Editing a minibinder against the bacterial flagellar protein FliS

FliS target: MSQTYYEENPAELDRWLRRCDEVLALLDCALRGCHTRSHPVVQESLRESMQCLELASEDIAGRVLGILDFCITESEQGRFDEAAEALADLKESWTEAIASIRRDRNRAANFN

Starting binder: RRRRRRRRREDFDDDELLIIEFEIKLLEALLKMFRRHRLRRFADEAEEAIEEYRDILDGGDVDALEELDRRFDSFLEAFFEFLRRRRRR

Backbone model:
Amino acid sequence: MSQTYYEENPAELDRWLRRCDEVLALLDCALRGCHTRSHPVVQESLRESMQCLELASEDIAGRVLGILDFCITESEQGRFDEAAEALADLKESWTEAIASIRRDRNRAANFN
Amino acid sequence: RRRRRRRRREDFDDDELLIIEFEIKLLEALLKMFRRHRLRRFADEAEEAIEEYRDILDGGDVDALEELDRRFDSFLEAFFEFLRRRRRR
Repeated sequence: MSQTYYEENPAELDRWLRRCDEVLALLDCALRGCHTRSHPVVQESLRESMQCLELASEDIAGRVLGILDFCITESEQGRFDEAAEALADLKESWTEAIASIRRDRNRAANFN
Repeated sequence: RRRRRRRRREDFDDDELLIIEFEIKLLEALLKMFRRHRLRRFADEAEEAIEEYRDILDGGDVDALEELDRRFDSFLEAFFEFLRRRRRR
């Protein structure tokens, strides 16, 4: 059926997907921080997201840090709406990427 | 007997393909952010990276992937430095 990364390490993929779900929850916390105009909430939520990402994948963490640092900077300067827009874009893309990986996993399982 | 599927060249394994697809989606988020905030230089770099990652997926060139990753890491360092300078001013 499949010689995919996920077939060889199914428990590892499940852990990775759970960490990605934790990132989504932390992005929601950061969005709430933007809506309440709280820079400390935004900063702490996004710092926890960075730690969670580093545990999941160092390569993906590098790609995402730019967005997270931008949002922290915008919230520090009082531009919470700009931070919220970037966080919403990231959340949408993150959700779609995770859903895509789950669909591919389900298709592979159905052919077994 | 049914023909076995030809294996692609050793440009990527399936795990690398899934990670690259995930990275492209995250780059698209960066691109939207850069365009929305009128960060044209960074938006141009992100758009070029997205196109190069997609070309690598179509052609399967592992050596090109490693070079693109190094170039994108350099781009991220420049972006972080831009953010640090913006915070000081």

All structures here are predicted, and every binding outcome is inferred from them rather than measured.

Round 1 tries Phe80→Tyr in binder helix 3, where the phenylalanine lies against FliS Leu65, Gly66 and Asp69. Predicted affinity is essentially unchanged, so the starting design remains the current lead. Tyrosine adds a hydrogen bond to the Gly66 backbone but leaves Asp69, perhaps an even trade.

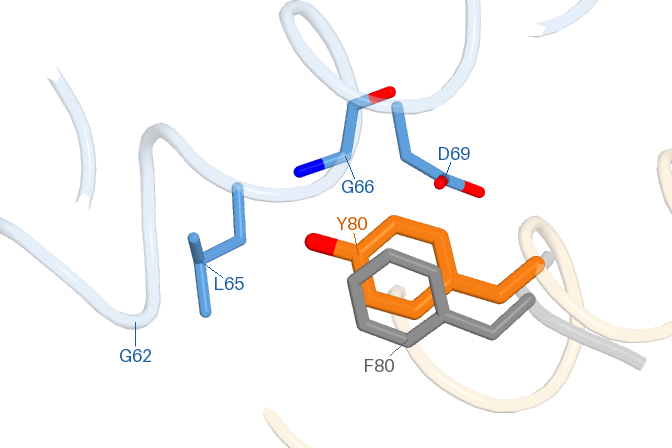
Phe80→Tyr beside FliS Leu65, Gly66 and Asp69, with the old side chain gray, the new one orange and target residues blue. Dashes in these pictures mark polar contacts in a single prediction; the text goes by what most predictions agree on, which may be fewer bonds.

Round 2 combines Phe22→Leu + Leu26→Phe + Phe80→Leu. On helix 1, Phe22 sits among FliS Trp16, Ile60, Trp94, Ala97, Ile98 and Ile101, and Leu26 meets FliS Val64 and Trp94. Phe80 lies as before. The variant is predicted to bind worse and cannot be placed reliably. Shrinking one hydrophobic side chain while enlarging its neighbor may spoil the fit, though no edit is isolated.

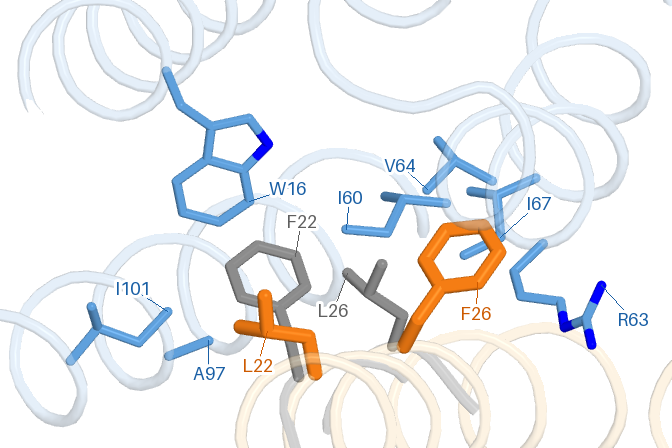
Phe22→Leu + Leu26→Phe, overlaid on the earlier pose, near FliS Trp16, Ile60 and Val64.

Round 3 tests Glu21→Met + Asp73→Ser + Leu83→Pro. Glu21 on helix 1 has no lasting target partner. On helix 3, Asp73 forms a salt bridge with FliS Arg63, and Leu83 touches FliS Asp69 and Phe70. Predicted affinity is lower. The pose is uncertain, but serine removes a complementary charge and proline probably disturbs the helix.

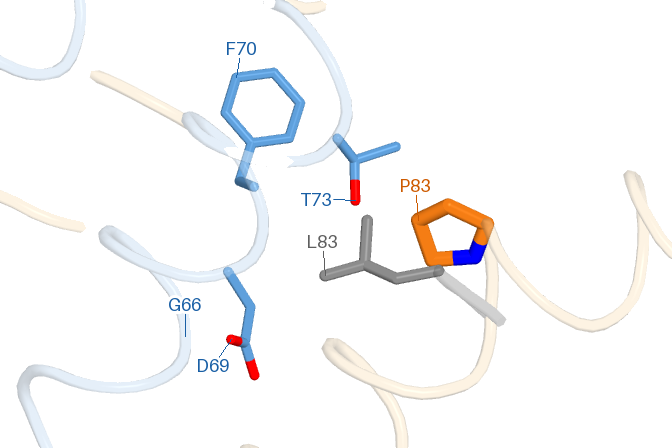
Leu83→Pro, overlaid on the earlier pose, near FliS Asp69, Phe70 and Thr73.

Round 4 makes Asp15→Ser + Leu30→Tyr on helix 1, where the old residues touch FliS Tyr5 and Ile67, respectively. The pair comes out far ahead in the prediction and becomes the current lead. Ser15 only grazes FliS Glu7, while Tyr30 rests on FliS Gly66 and Ile67 and hydrogen-bonds to their backbone and that of Arg63. A ring with a polar tip plausibly suits this accessible backbone, although removing an acid near Glu7 could also help.

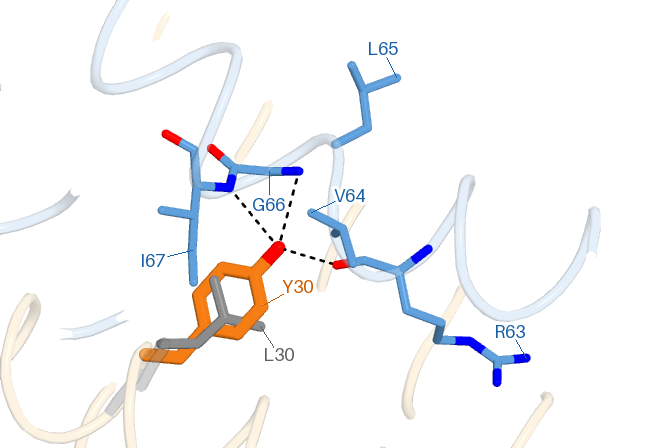
Leu30→Tyr beside FliS Arg63, Gly66 and Ile67.

Round 5 tries Met33→Ile, at a helix 1 position contacting FliS Ile67, Phe70 and Ala86. Predicted affinity is higher, and the edit is kept. Isoleucine touches the same residues, so the contacts alone do not explain the gain. A less flexible hydrophobic side chain may cost less to hold in place.

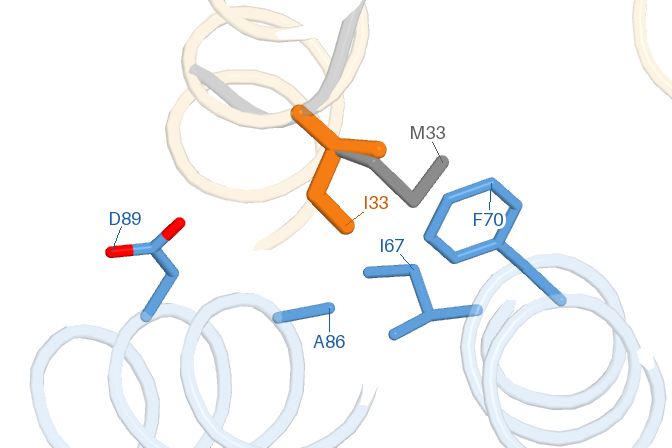
Met33→Ile among FliS Ile67, Phe70 and Ala86.

Round 6 pairs Glu23→Asp + Ala29→Met on helix 1. Glu23 forms a salt bridge with FliS Arg63, and Ala29 brushes FliS Ile67, Asp89, Leu90 and Ser93. The variant falls behind the current lead in the prediction. Asp23 keeps the bridge with less packing, and Met29 presses against Ile67, Asp89 and Leu90. Binder Lys25 loses FliS Ser93 and Ala97, suggesting that the added bulk shifts the helix.

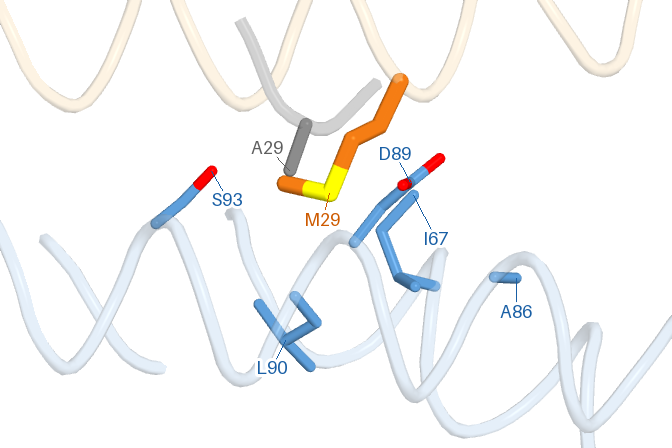
Ala29→Met near FliS Ile67, Asp89 and Leu90.

Round 7 introduces Asp13→Glu + Asp69→Leu. The binder's loop residue Asp13 has no stable target contact, while its Asp69, on helix 3, forms a salt bridge with FliS Arg63. Predicted affinity is much lower. Glu13 approaches the like charges of FliS Glu7 and Glu8, and Leu69 touches Arg63 without pairing its charge. Either could hurt.

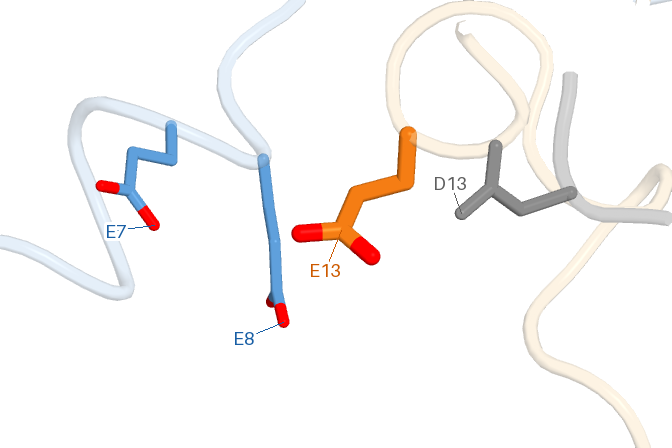
Asp13→Glu near FliS Glu7 and Glu8, with the old binder overlaid on the new pose.

Round 8 tests Leu26→Glu + Arg36→Lys on helix 1. Leu26 lies against FliS Arg63 and Val64, and Arg36 bridges FliS Glu85 and Asp89. This design is predicted to bind far worse. Glu26 keeps the same neighbors, while Lys36 pairs with FliS Glu82 and Glu85. Burying a charge beside Val64 is a likely cost, though the lysine may contribute.

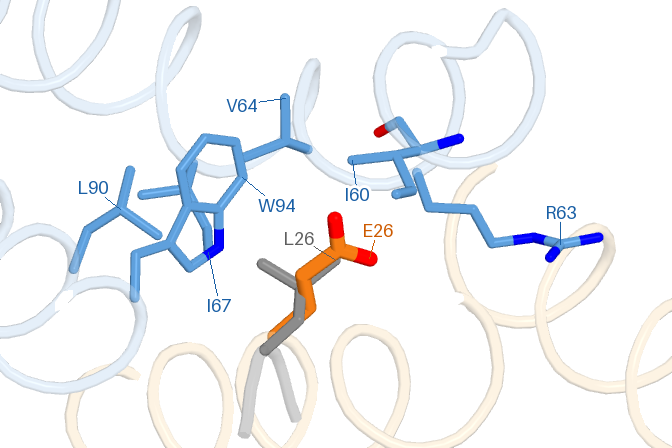
Leu26→Glu among FliS Arg63, Val64 and Trp94.

Round 9 makes Ile33→His, where isoleucine meets FliS Ile67, Phe70 and Ala86. It comes out far behind in the prediction. No dependable pose emerges, but a polar ring probably suits this hydrophobic patch poorly.

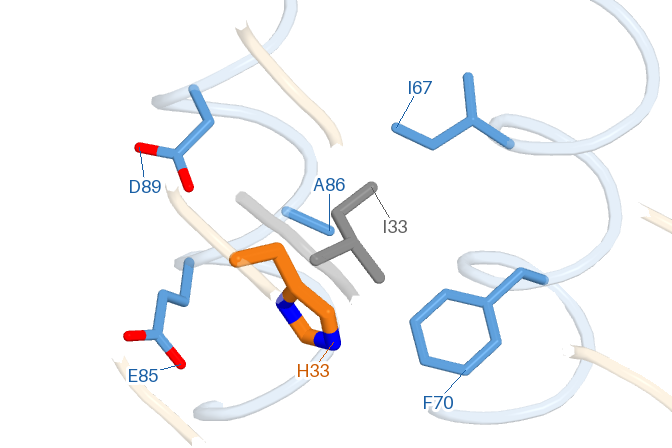
Ile33→His near FliS Ile67, Phe70 and Ala86.

Round 10 tries Asp73→Val, replacing an acid paired with FliS Arg63. Predicted affinity is far lower. Valine finds no lasting target contact, and since this edit stands alone, the salt bridge appears important.

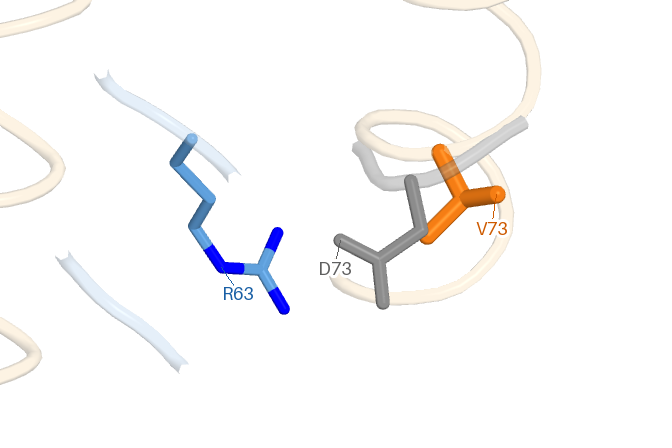
Asp73→Val beside FliS Arg63.

Round 11 applies Asp69→Phe to another binder acid paired with FliS Arg63. The result is predicted to bind much worse. The ring touches Arg63, but the salt bridge is gone, as with leucine in round 7. Hydrophobic contact apparently cannot replace the polar interaction here.

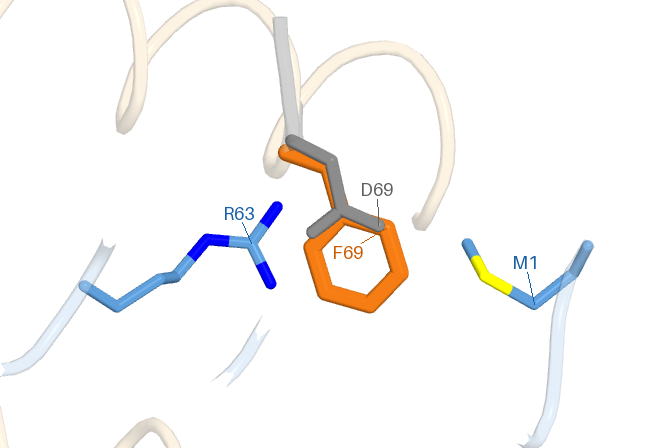
Asp69→Phe near FliS Met1 and Arg63.

Round 12 combines Leu18→Ile + Leu83→Thr. Leu18 on helix 1 touches FliS Ile101, and Leu83 touches FliS Asp69 and Phe70. The pair comes out ahead in the prediction and joins the current lead. Ile18 adds FliS Tyr6, Thr83 adds FliS Thr73, and binder Phe82 now reaches Phe70. Threonine may suit this partly polar surface, but either edit could account for the gain.

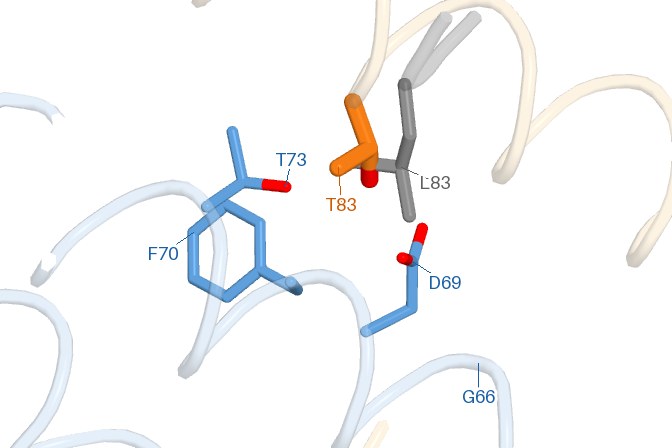
Leu83→Thr beside FliS Asp69, Phe70 and Thr73.

Round 13 tests Tyr30→Glu, where tyrosine hydrogen-bonds to the backbone of FliS Arg63, Gly66 and Ile67. Predicted affinity is lower. Glutamate retains only packing against Ile67, and binder Asp73 loses its bridge to Arg63. This supports a role for the tyrosine's ring and hydrogen bonds.

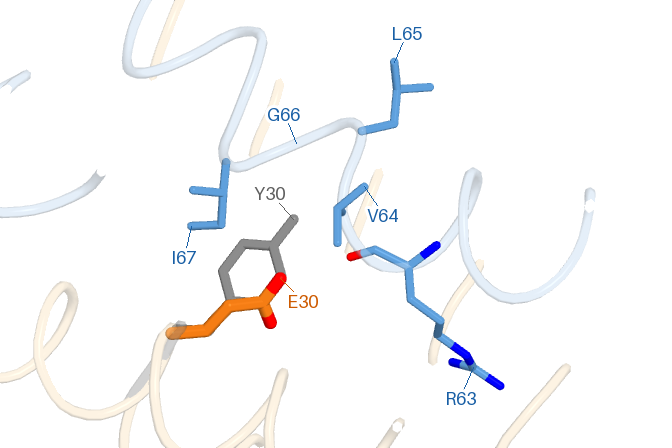
Tyr30→Glu beside FliS Arg63, Gly66 and Ile67.

Round 14 brings Arg9→Trp + Ile33→Trp. Arg9 lies in a loop without a regular target partner, and Ile33 contacts FliS Ile67, Phe70 and Ala86. The prediction puts this variant far behind. Trp9 stays unengaged, Trp33 keeps only Phe70, and binder Ala29, Tyr30 and His37 lose contacts. Tryptophan is probably too large for position 33.

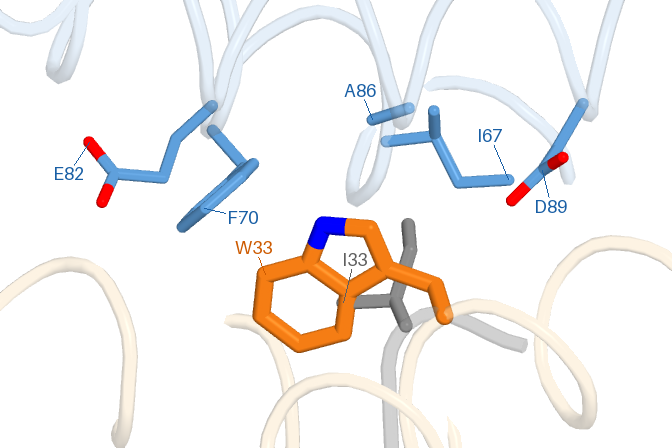
Ile33→Trp near FliS Ile67, Phe70 and Ala86.

Round 15 makes His37→Ile + Phe79→Ile. His37 on helix 1 touches FliS Phe70 and hydrogen-bonds to FliS Glu82, while Phe79 on helix 3 covers FliS Gly66 and Phe70. The design is predicted to bind worse. Ile37 loses the hydrogen bond and only skims Phe70, whereas Ile79 keeps both partners. The lost polar contact or the loss of ring packing could be responsible.

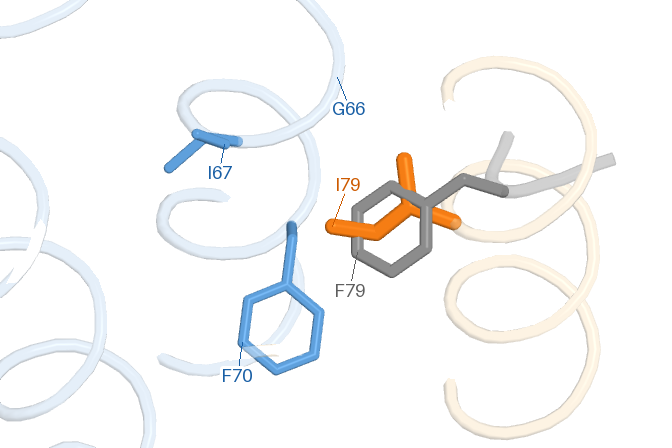
Phe79→Ile beside FliS Gly66, Ile67 and Phe70.

Round 16 tries Asp14→Met + Glu21→Val + Glu47→Asp. On helix 1, Asp14 grazes FliS Tyr6 and Glu21 sits near the like charge of FliS Asp104. Glu47 on helix 2 makes no sustained target contact. Predicted affinity is higher, and all three edits are kept. Met14 lies against FliS Tyr6, Leu13, Asp104 and Arg105, Val21 meets FliS Ala97 and Ile101, and Asp47 remains unengaged. Binder Arg9 now pairs with Asp104. Added hydrophobic packing and relief of repulsion may both contribute.

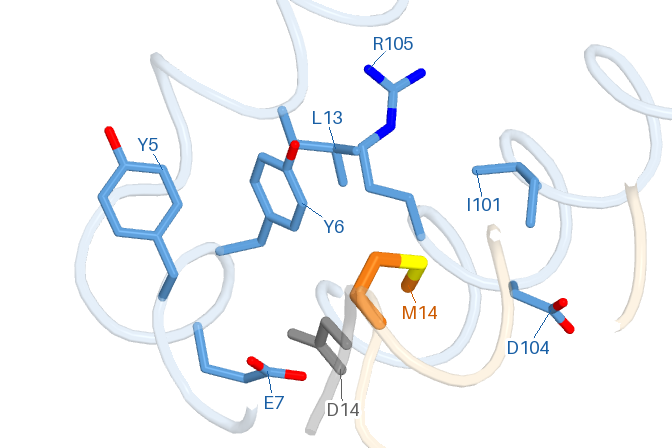
Asp14→Met among FliS Tyr6, Leu13, Asp104 and Arg105.

The best design overall carries Asp14→Met + Asp15→Ser + Leu18→Ile + Glu21→Val + Leu30→Tyr + Met33→Ile + Glu47→Asp + Leu83→Thr. Its predicted affinity is far higher than the starting design's, and its interface is modelled with confidence.

Final binder: RRRRRRRRREDFDMSELIIIVFEIKLLEAYLKIFRRHRLRRFADEADEAIEEYRDILDGGDVDALEELDRRFDSFLEAFFEFTRRRRRR

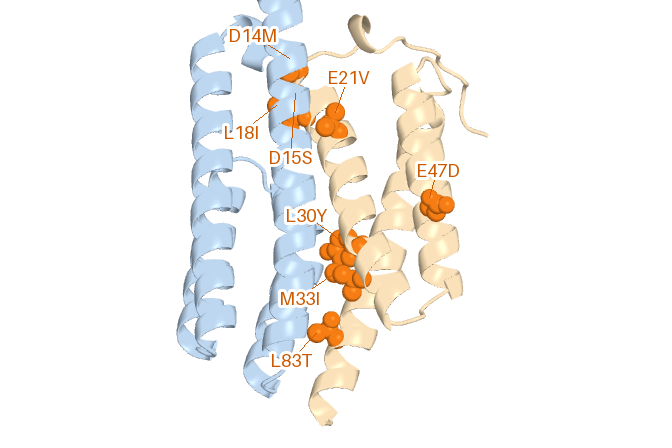
The final complex, with FliS pale blue, the binder pale orange and side chains that differ from the start as orange spheres.

Against FliS, the predictions favor a hydrophobic stripe along binder helix 1: Phe22 and Leu26 at its center, Tyr30 reaching the target backbone, and a compact aliphatic side chain at 33. Met14, Ile18 and Val21 extend the stripe, though each was tested only alongside other edits. On helix 3, they favor acids at 69 and 73 facing FliS Arg63. With less direct support, they also favor aromatic rings at 79 and 80 over FliS Gly66, threonine at 83, and binder Arg36 and His37 facing FliS Glu82, Glu85 and Asp89.

The predictions disfavor polar or oversized rings at binder position 33, glutamate at 30, and hydrophobic replacements at 69 or 73. Combined edits also caution against a charge at 26, extra bulk at 29, proline within helix 3, and acids close to FliS Glu7, Glu8 or Asp104.